Mutating an antibody Fv against an anti-anti-sigma factor

The target is an anti-anti-sigma factor from Bacteria candidate phyla: MADTFQVTVRKEPNYAVLYTDGYINNTGGEKIAQECYKMLDEGIKNFILNLAKSPIVNSVGIAVLIELIERVREDGEKVIFCNCTPVISKTFKIMGLTQYAELYNDEKEAVAHIHS

The starting Fv, with heavy and light chains each numbered sequentially: VH: DVQLQESGPSLVKPSQTLSLTCSVTGDSIRRHLWSWIRKFPGNRLEYMGYVHSERFKIYNPSLKSRISITRDTSKNQYYLDLNSVTTEDTATYYCANWDLDYWGQGTLVTVSA VL: DIVLTQSPATLSVTPGNSVSLSCRASQSDDNNLHWYQQKSHESPRLLIKFASQLVSGIPSRFSGSGSGTDFTLSINSVETEDFGMYFCQQYDDGIATFGGGTKLEIK

In silico complex, binder last:
């Protein structure tokens, strides 16, 4: 379904996990960011983006995610990614985002990193 | 549609800093990653780097510490500063988005004593 | 470092004939290769993305093929407006690398 981007959230005491479903373009990126900004205002400082159900991302979606990473760095602690599809992982690599973004294979590794 | 326009000096002396401006219309510069590219005499293209924000920028290693790309969201502009230029920096300079599907018209900068 | 080697450096063709331009990448990267045209006094124009995806608005006489390290841009029945420079391009770690270009000129 075109334009059926969805985000579901699992809140924990020290972090939240966002489960994205769909294309991370500007609209998808903005929905992710708005959820994170809301929770940041509520006092959550760490965000895990679980991208298992997002098949692709484009440069505009990444620009929005970079804005999110910067905002969380200023007002919180970190944004990290897990369960990236091979396509998203490759997109992050070719765009040079892996120098700035923290990526983990799965949610368990991402949670372990937040606790370290 | 996004449109880009380069502006700046056409002549720079060796050892000086080359400074160019890219003016963007049709969208906010916050929504894209923004690049500088140059074309040397002889038709060789060189990607110089991109900027999104103060902390998210990537430069071509070939330019080492000579390059700085910055943006001003209030003016919807981004900038190239290339330090310590030599005649080898003579080129046509283009601004473009990172995807390289929106390009400015290019501006020739000559570095000459 | 990625190196993109384009051949031939110059290709002379009579309008109406078909041509193929070669780009060889020093590292295999699936279909991560893009093609640009630059005519005199114009900015580069994206023709093909991801080896074979024709960009909207580009004439269908242009096509791309290949993957890994060997890529081809084909122009079926060259028109006079097609003369100019052609560049291949790849990304790695945020940086675009361009080939040296092929000049397509009238025979």

All structures and binding changes here are computed predictions, and none has been checked by measurement.

Variant 1. Should heavy R55->E with heavy D99->H be considered a gain-of-binding variant? Result: No, it is predicted to lose binding. In CDR-H2, heavy R55 lies against target E70 and the like-charged R73, whereas the glutamate lies against target Q99. In CDR-H3, heavy 99 moves its hydrogen bond from target S59 to E67. The whole Fv docks differently, so neither mutation can be blamed alone.

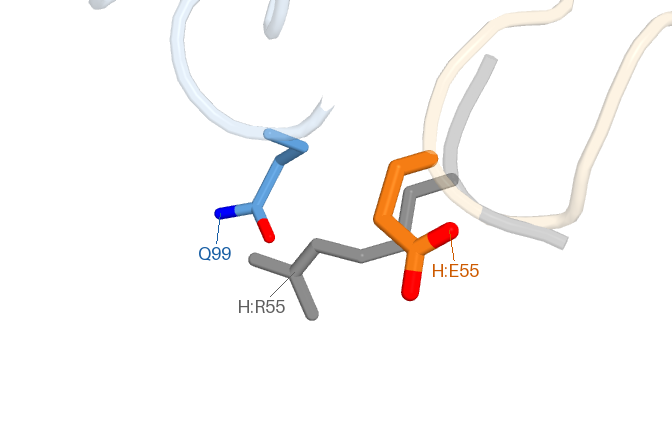
Heavy R55->E near target Q99, with the old binder overlaid on the new pose, the old side chain gray, the new one orange and target residues blue. The close-ups each come from a single predicted structure, whose polar contacts are dashed; the text counts only contacts that most of the models share.

Variant 2. Does heavy W98->F with light N32->V strengthen binding to the target? Result: No, modelled binding gets weaker. Heavy W98 in CDR-H3 covers target I94 and M95, while the smaller ring keeps only M95. In CDR-L1, light N32 grazes target K90 and I94, and the valine settles against I94. Heavy R55 also leaves target E70.

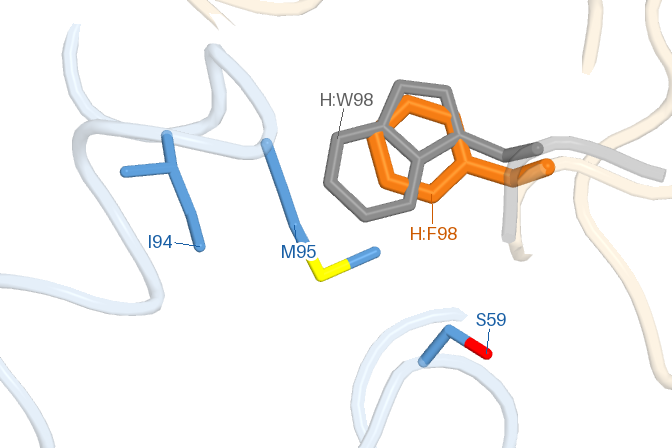
Heavy W98->F with target S59, I94 and M95.

Variant 3. Which direction does affinity move with heavy L33->V and heavy F56->T? Result: Downward, by prediction. Heavy 33 in CDR-H1 keeps target M95 but loses A63. Heavy F56 in CDR-H2 nestles among target I66, I69, E70, L97 and Y100, whereas threonine only touches I66 and hydrogen-bonds to E70. Underfilling this largely hydrophobic patch is a likely cost, though the mutations are not tested separately.

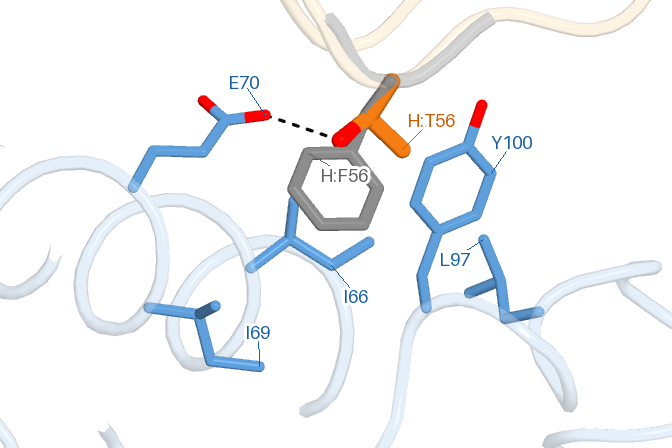
Heavy F56->T with target I66, I69, E70, L97 and Y100.

Variant 4. Is heavy H52->F a gain-of-binding mutation? Result: Yes, it gains predicted binding and becomes the parent. This CDR-H2 ring still rests on target A63, I66 and E67, but gives up its hydrogen bonds to E67 and the A63 backbone. A nonpolar ring may suit this helix face better. Nearby shifts could also help: heavy R31 replaces heavy R71 as the salt-bridge partner of target E67, and heavy R55 moves away from target E70 and R73.

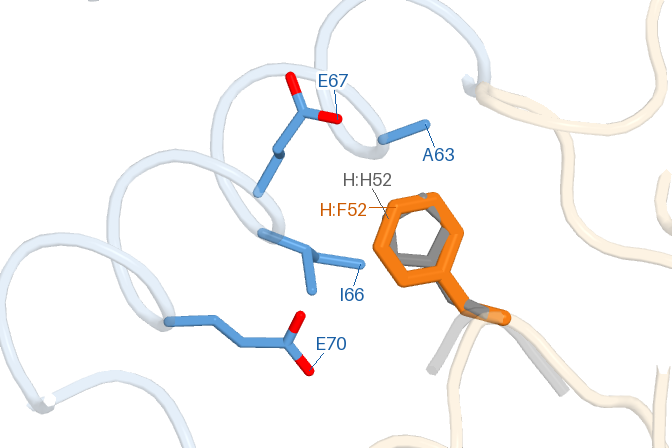
Heavy H52->F with target A63, I66, E67 and E70.

Variant 5. Does light G94->R strengthen binding? Result: No, binding is expected to weaken. Light G94 in CDR-L3 forms a backbone-to-backbone hydrogen bond with target I94. Arginine lies against target I94, G96 and Q99, but that bond disappears, as do the light D92 salt bridge and light D93 backbone bond to target K93. The added side chain seems to disturb the loop's fit.

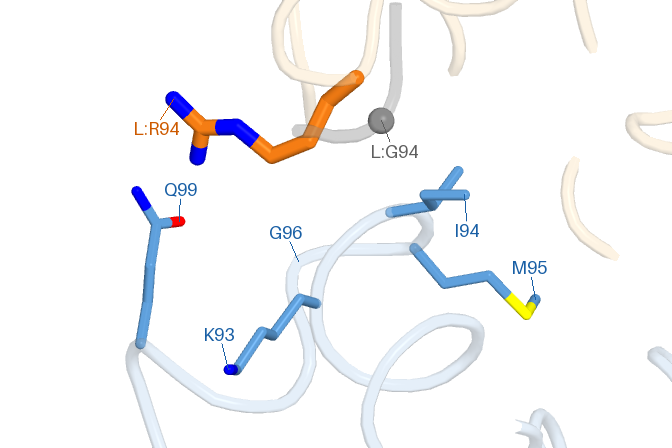
Light G94->R with target K93, I94, G96 and Q99.

Variant 6. Which way does affinity move with heavy D99->Y? Result: Upward in the model, and the mutation joins the parent. The aspartate's hydrogen bond to target S59 gives way to a ring packed against that residue, and heavy I58 gains contact with target Q99. Broader surface contact may be worth more here than the polar bond.

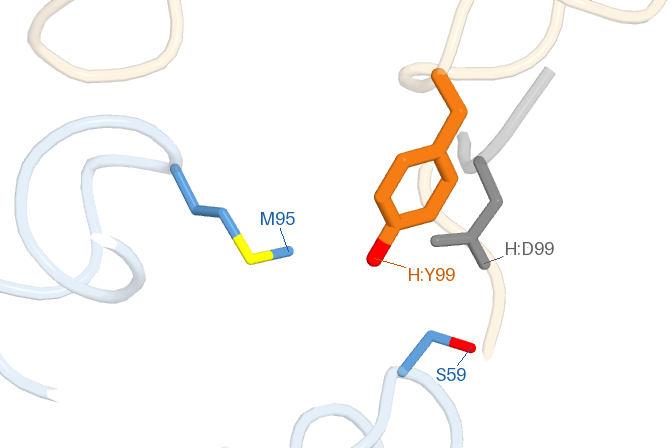
Heavy D99->Y with target S59 and M95.

Variant 7. Should heavy K57->L with light N32->D count as a gain-of-binding variant? Result: Yes, it is predicted to gain binding, and both mutations carry forward. Heavy 57 in CDR-H2 keeps its backbone hydrogen bond to target Y100. Light 32 goes from skimming target I94 to resting against K90, whose positive charge plausibly suits aspartate. Either mutation, or both, could be responsible.

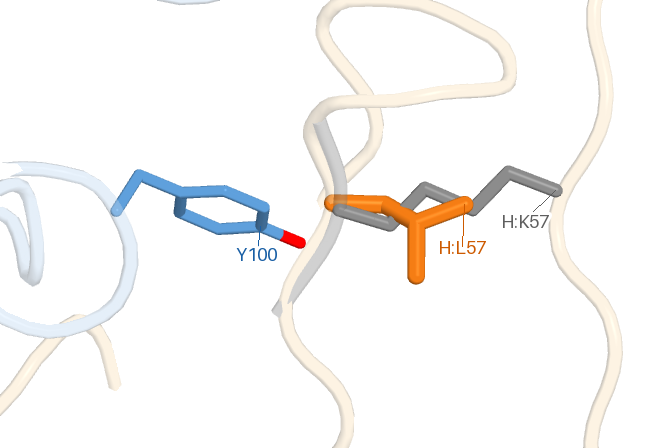
Heavy K57->L with target Y100.

Variant 8. Does light D32->E strengthen binding? Result: No, computed binding gets weaker. The longer acid leaves target K90 for the hydrophobic I94, probably a poorer neighbor for a charge. A new backbone hydrogen bond from light D29 to target K90 does not make up the difference.

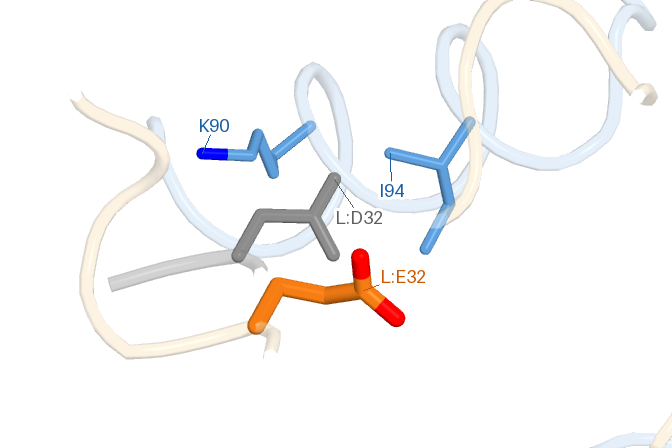
Light D32->E with target K90 and I94.

Variant 9. Where does affinity go with light D92->E and light D93->E? Result: Nowhere; predicted affinity stays about level, and the parent is kept. In CDR-L3, either acid at light 92 only brushes target I94. Light 93 exchanges hydrogen bonds and packing with target Q99 for a backbone bond with K93, apparently an even trade.

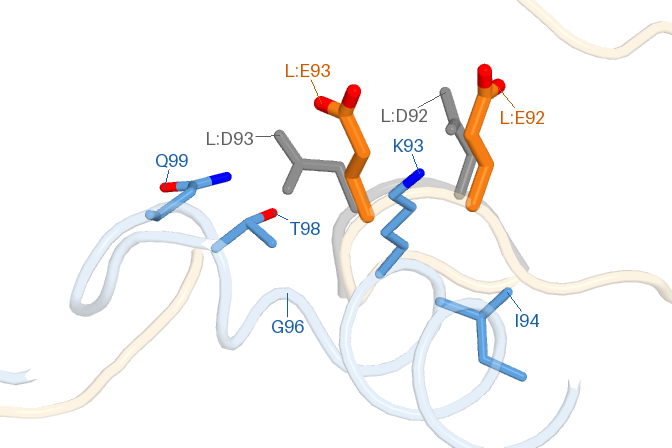
Light D92->E and D93->E with target K93, I94 and Q99.

Variant 10. Is light D93->F a gain-of-binding mutation? Result: No, the predicted loss is large. The aspartate's hydrogen bonds to target Q99 vanish, and the ring makes only glancing contact with that residue and its neighbors. Polar bonds appear to be given up without useful burial in return.

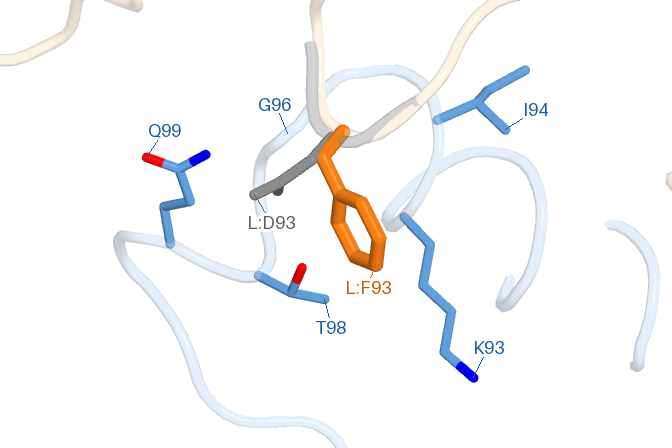
Light D93->F with target K93, I94, G96, T98 and Q99.

Variant 11. Does light D30->G with light G94->S strengthen binding? Result: No, modelled binding gets far weaker. In the parent, light D30 in CDR-L1 hardly reaches target K90, while light G94 bonds to the backbone of target I94. The variant cannot be placed reliably, so its contacts are unknown. Variant 5 makes the loss of light G94 a reasonable suspect.

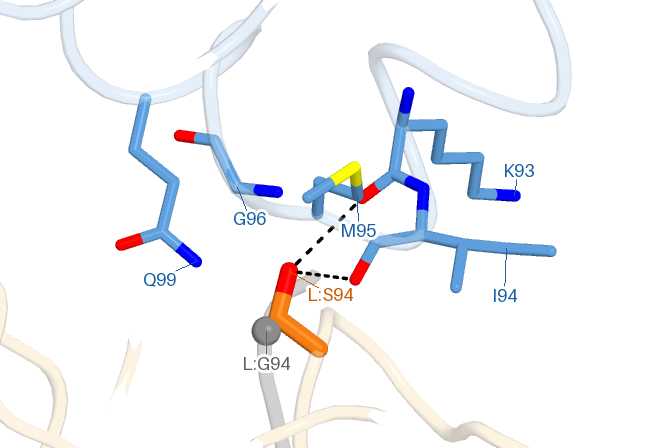
Light G94->S with target K93, I94, M95, G96 and Q99.

Variant 12. Which direction does affinity move with heavy F52->W and light D32->E? Result: Sharply downward, by prediction. Tryptophan stays on target A63, I66 and E67 and hydrogen-bonds to E70. However, heavy L33 loses target M95, heavy F56 loses target L97, and light D93 loses a hydrogen bond to target Q99. Light E32 again shifts from target K90 to I94. That mutation alone costs less in variant 8, suggesting that the bulkier ring adds harm by displacing its neighbors.

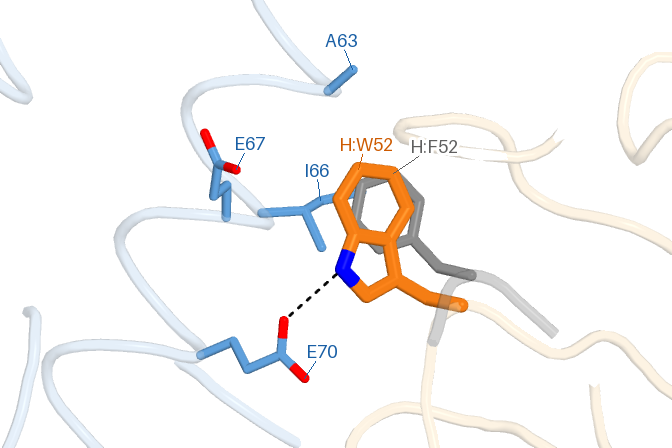
Heavy F52->W with target A63, I66, E67 and E70.

Variant 13. Should light G94->D be considered a gain-of-binding variant? Result: No, it loses a great deal of predicted binding. No trustworthy pose emerges to show what becomes of the backbone bond to target I94. Together with the arginine and serine variants, this suggests that the loop needs glycine's small size or backbone flexibility.

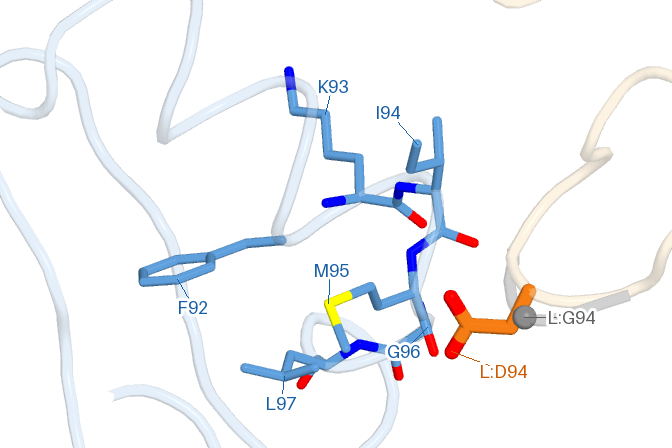
Light G94->D overlaid on the parent's pose, with target F92 through L97.

Variant 14. Does heavy W98->F with light D93->N strengthen binding? Result: No, computed binding stays about the same, and the parent stands. Heavy 98 again keeps target M95 and loses I94. Light N93 preserves the aspartate's contacts with target Q99 and adds a backbone bond with K93.

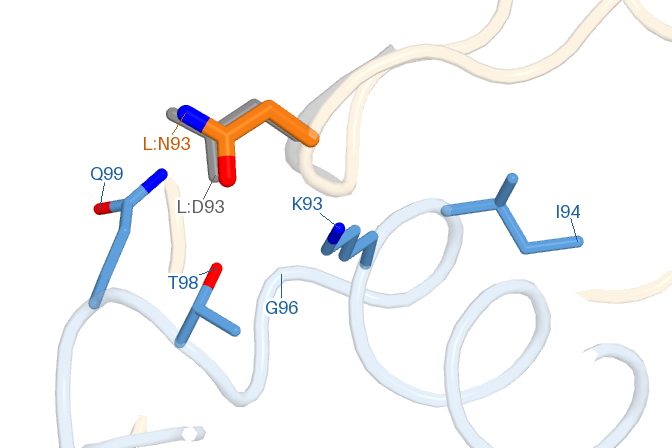
Light D93->N with target K93, I94 and Q99.

Variant 15. Which way does affinity move with light D93->N alone? Result: Nowhere much in the model, so the parent is unchanged. The contacts with target Q99 persist and the K93 backbone bond appears again, so the negative charge seems dispensable. By comparison, heavy W98->F looks roughly neutral in variant 14. That points toward light N32->V as the cost in variant 2, although the parent there differs.

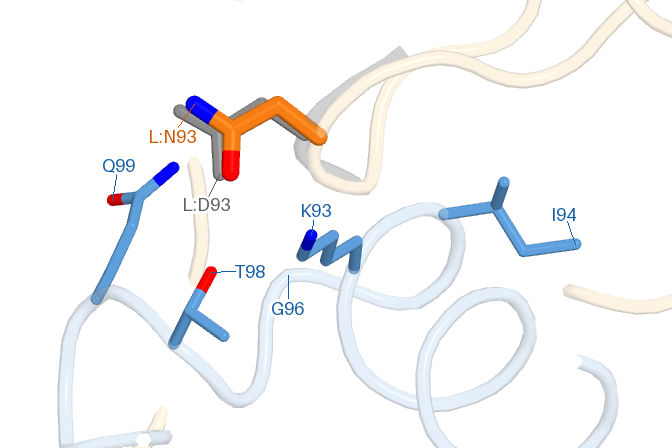
Light D93->N with target K93, I94, G96, T98 and Q99.

The best design is variant 7, which carries heavy H52->F, K57->L and D99->Y with light N32->D and is predicted to bind far better than the start: VH: DVQLQESGPSLVKPSQTLSLTCSVTGDSIRRHLWSWIRKFPGNRLEYMGYVFSERFLIYNPSLKSRISITRDTSKNQYYLDLNSVTTEDTATYYCANWYLDYWGQGTLVTVSA VL: DIVLTQSPATLSVTPGNSVSLSCRASQSDDNDLHWYQQKSHESPRLLIKFASQLVSGIPSRFSGSGSGTDFTLSINSVETEDFGMYFCQQYDDGIATFGGGTKLEIK

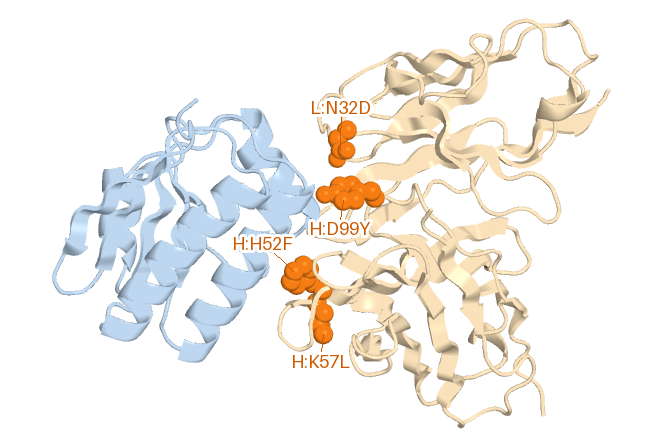
The final complex, with the target pale blue, the binder pale orange and side chains that differ from the start as orange spheres.

What does this target want from a binder? The predictions favor aromatic side chains on its helices: heavy F52 against target A63, I66 and E67, heavy F56 against target I66, L97 and Y100, and heavy Y99 against target S59. Target I94 and M95 are covered by light Y91, heavy L33 and heavy W98, where phenylalanine also seems tolerated.

Around this core, the models favor glycine at light 94 for backbone pairing with target I94, and a polar residue at light 93, where aspartate, asparagine and glutamate fare similarly. They also favor a short acid at light 32 beside target K90, though its gain is seen only together with heavy L57. In the final model, heavy R31 forms salt bridges with target E30 and E67, and heavy R55 with target E74, but no variant isolates their worth.

The predictions argue against replacing light G94, putting phenylalanine at light 93 or lengthening light D32 to glutamate. On the less direct evidence of paired mutations, they also disfavor shrinking heavy F56 or enlarging heavy F52 to tryptophan.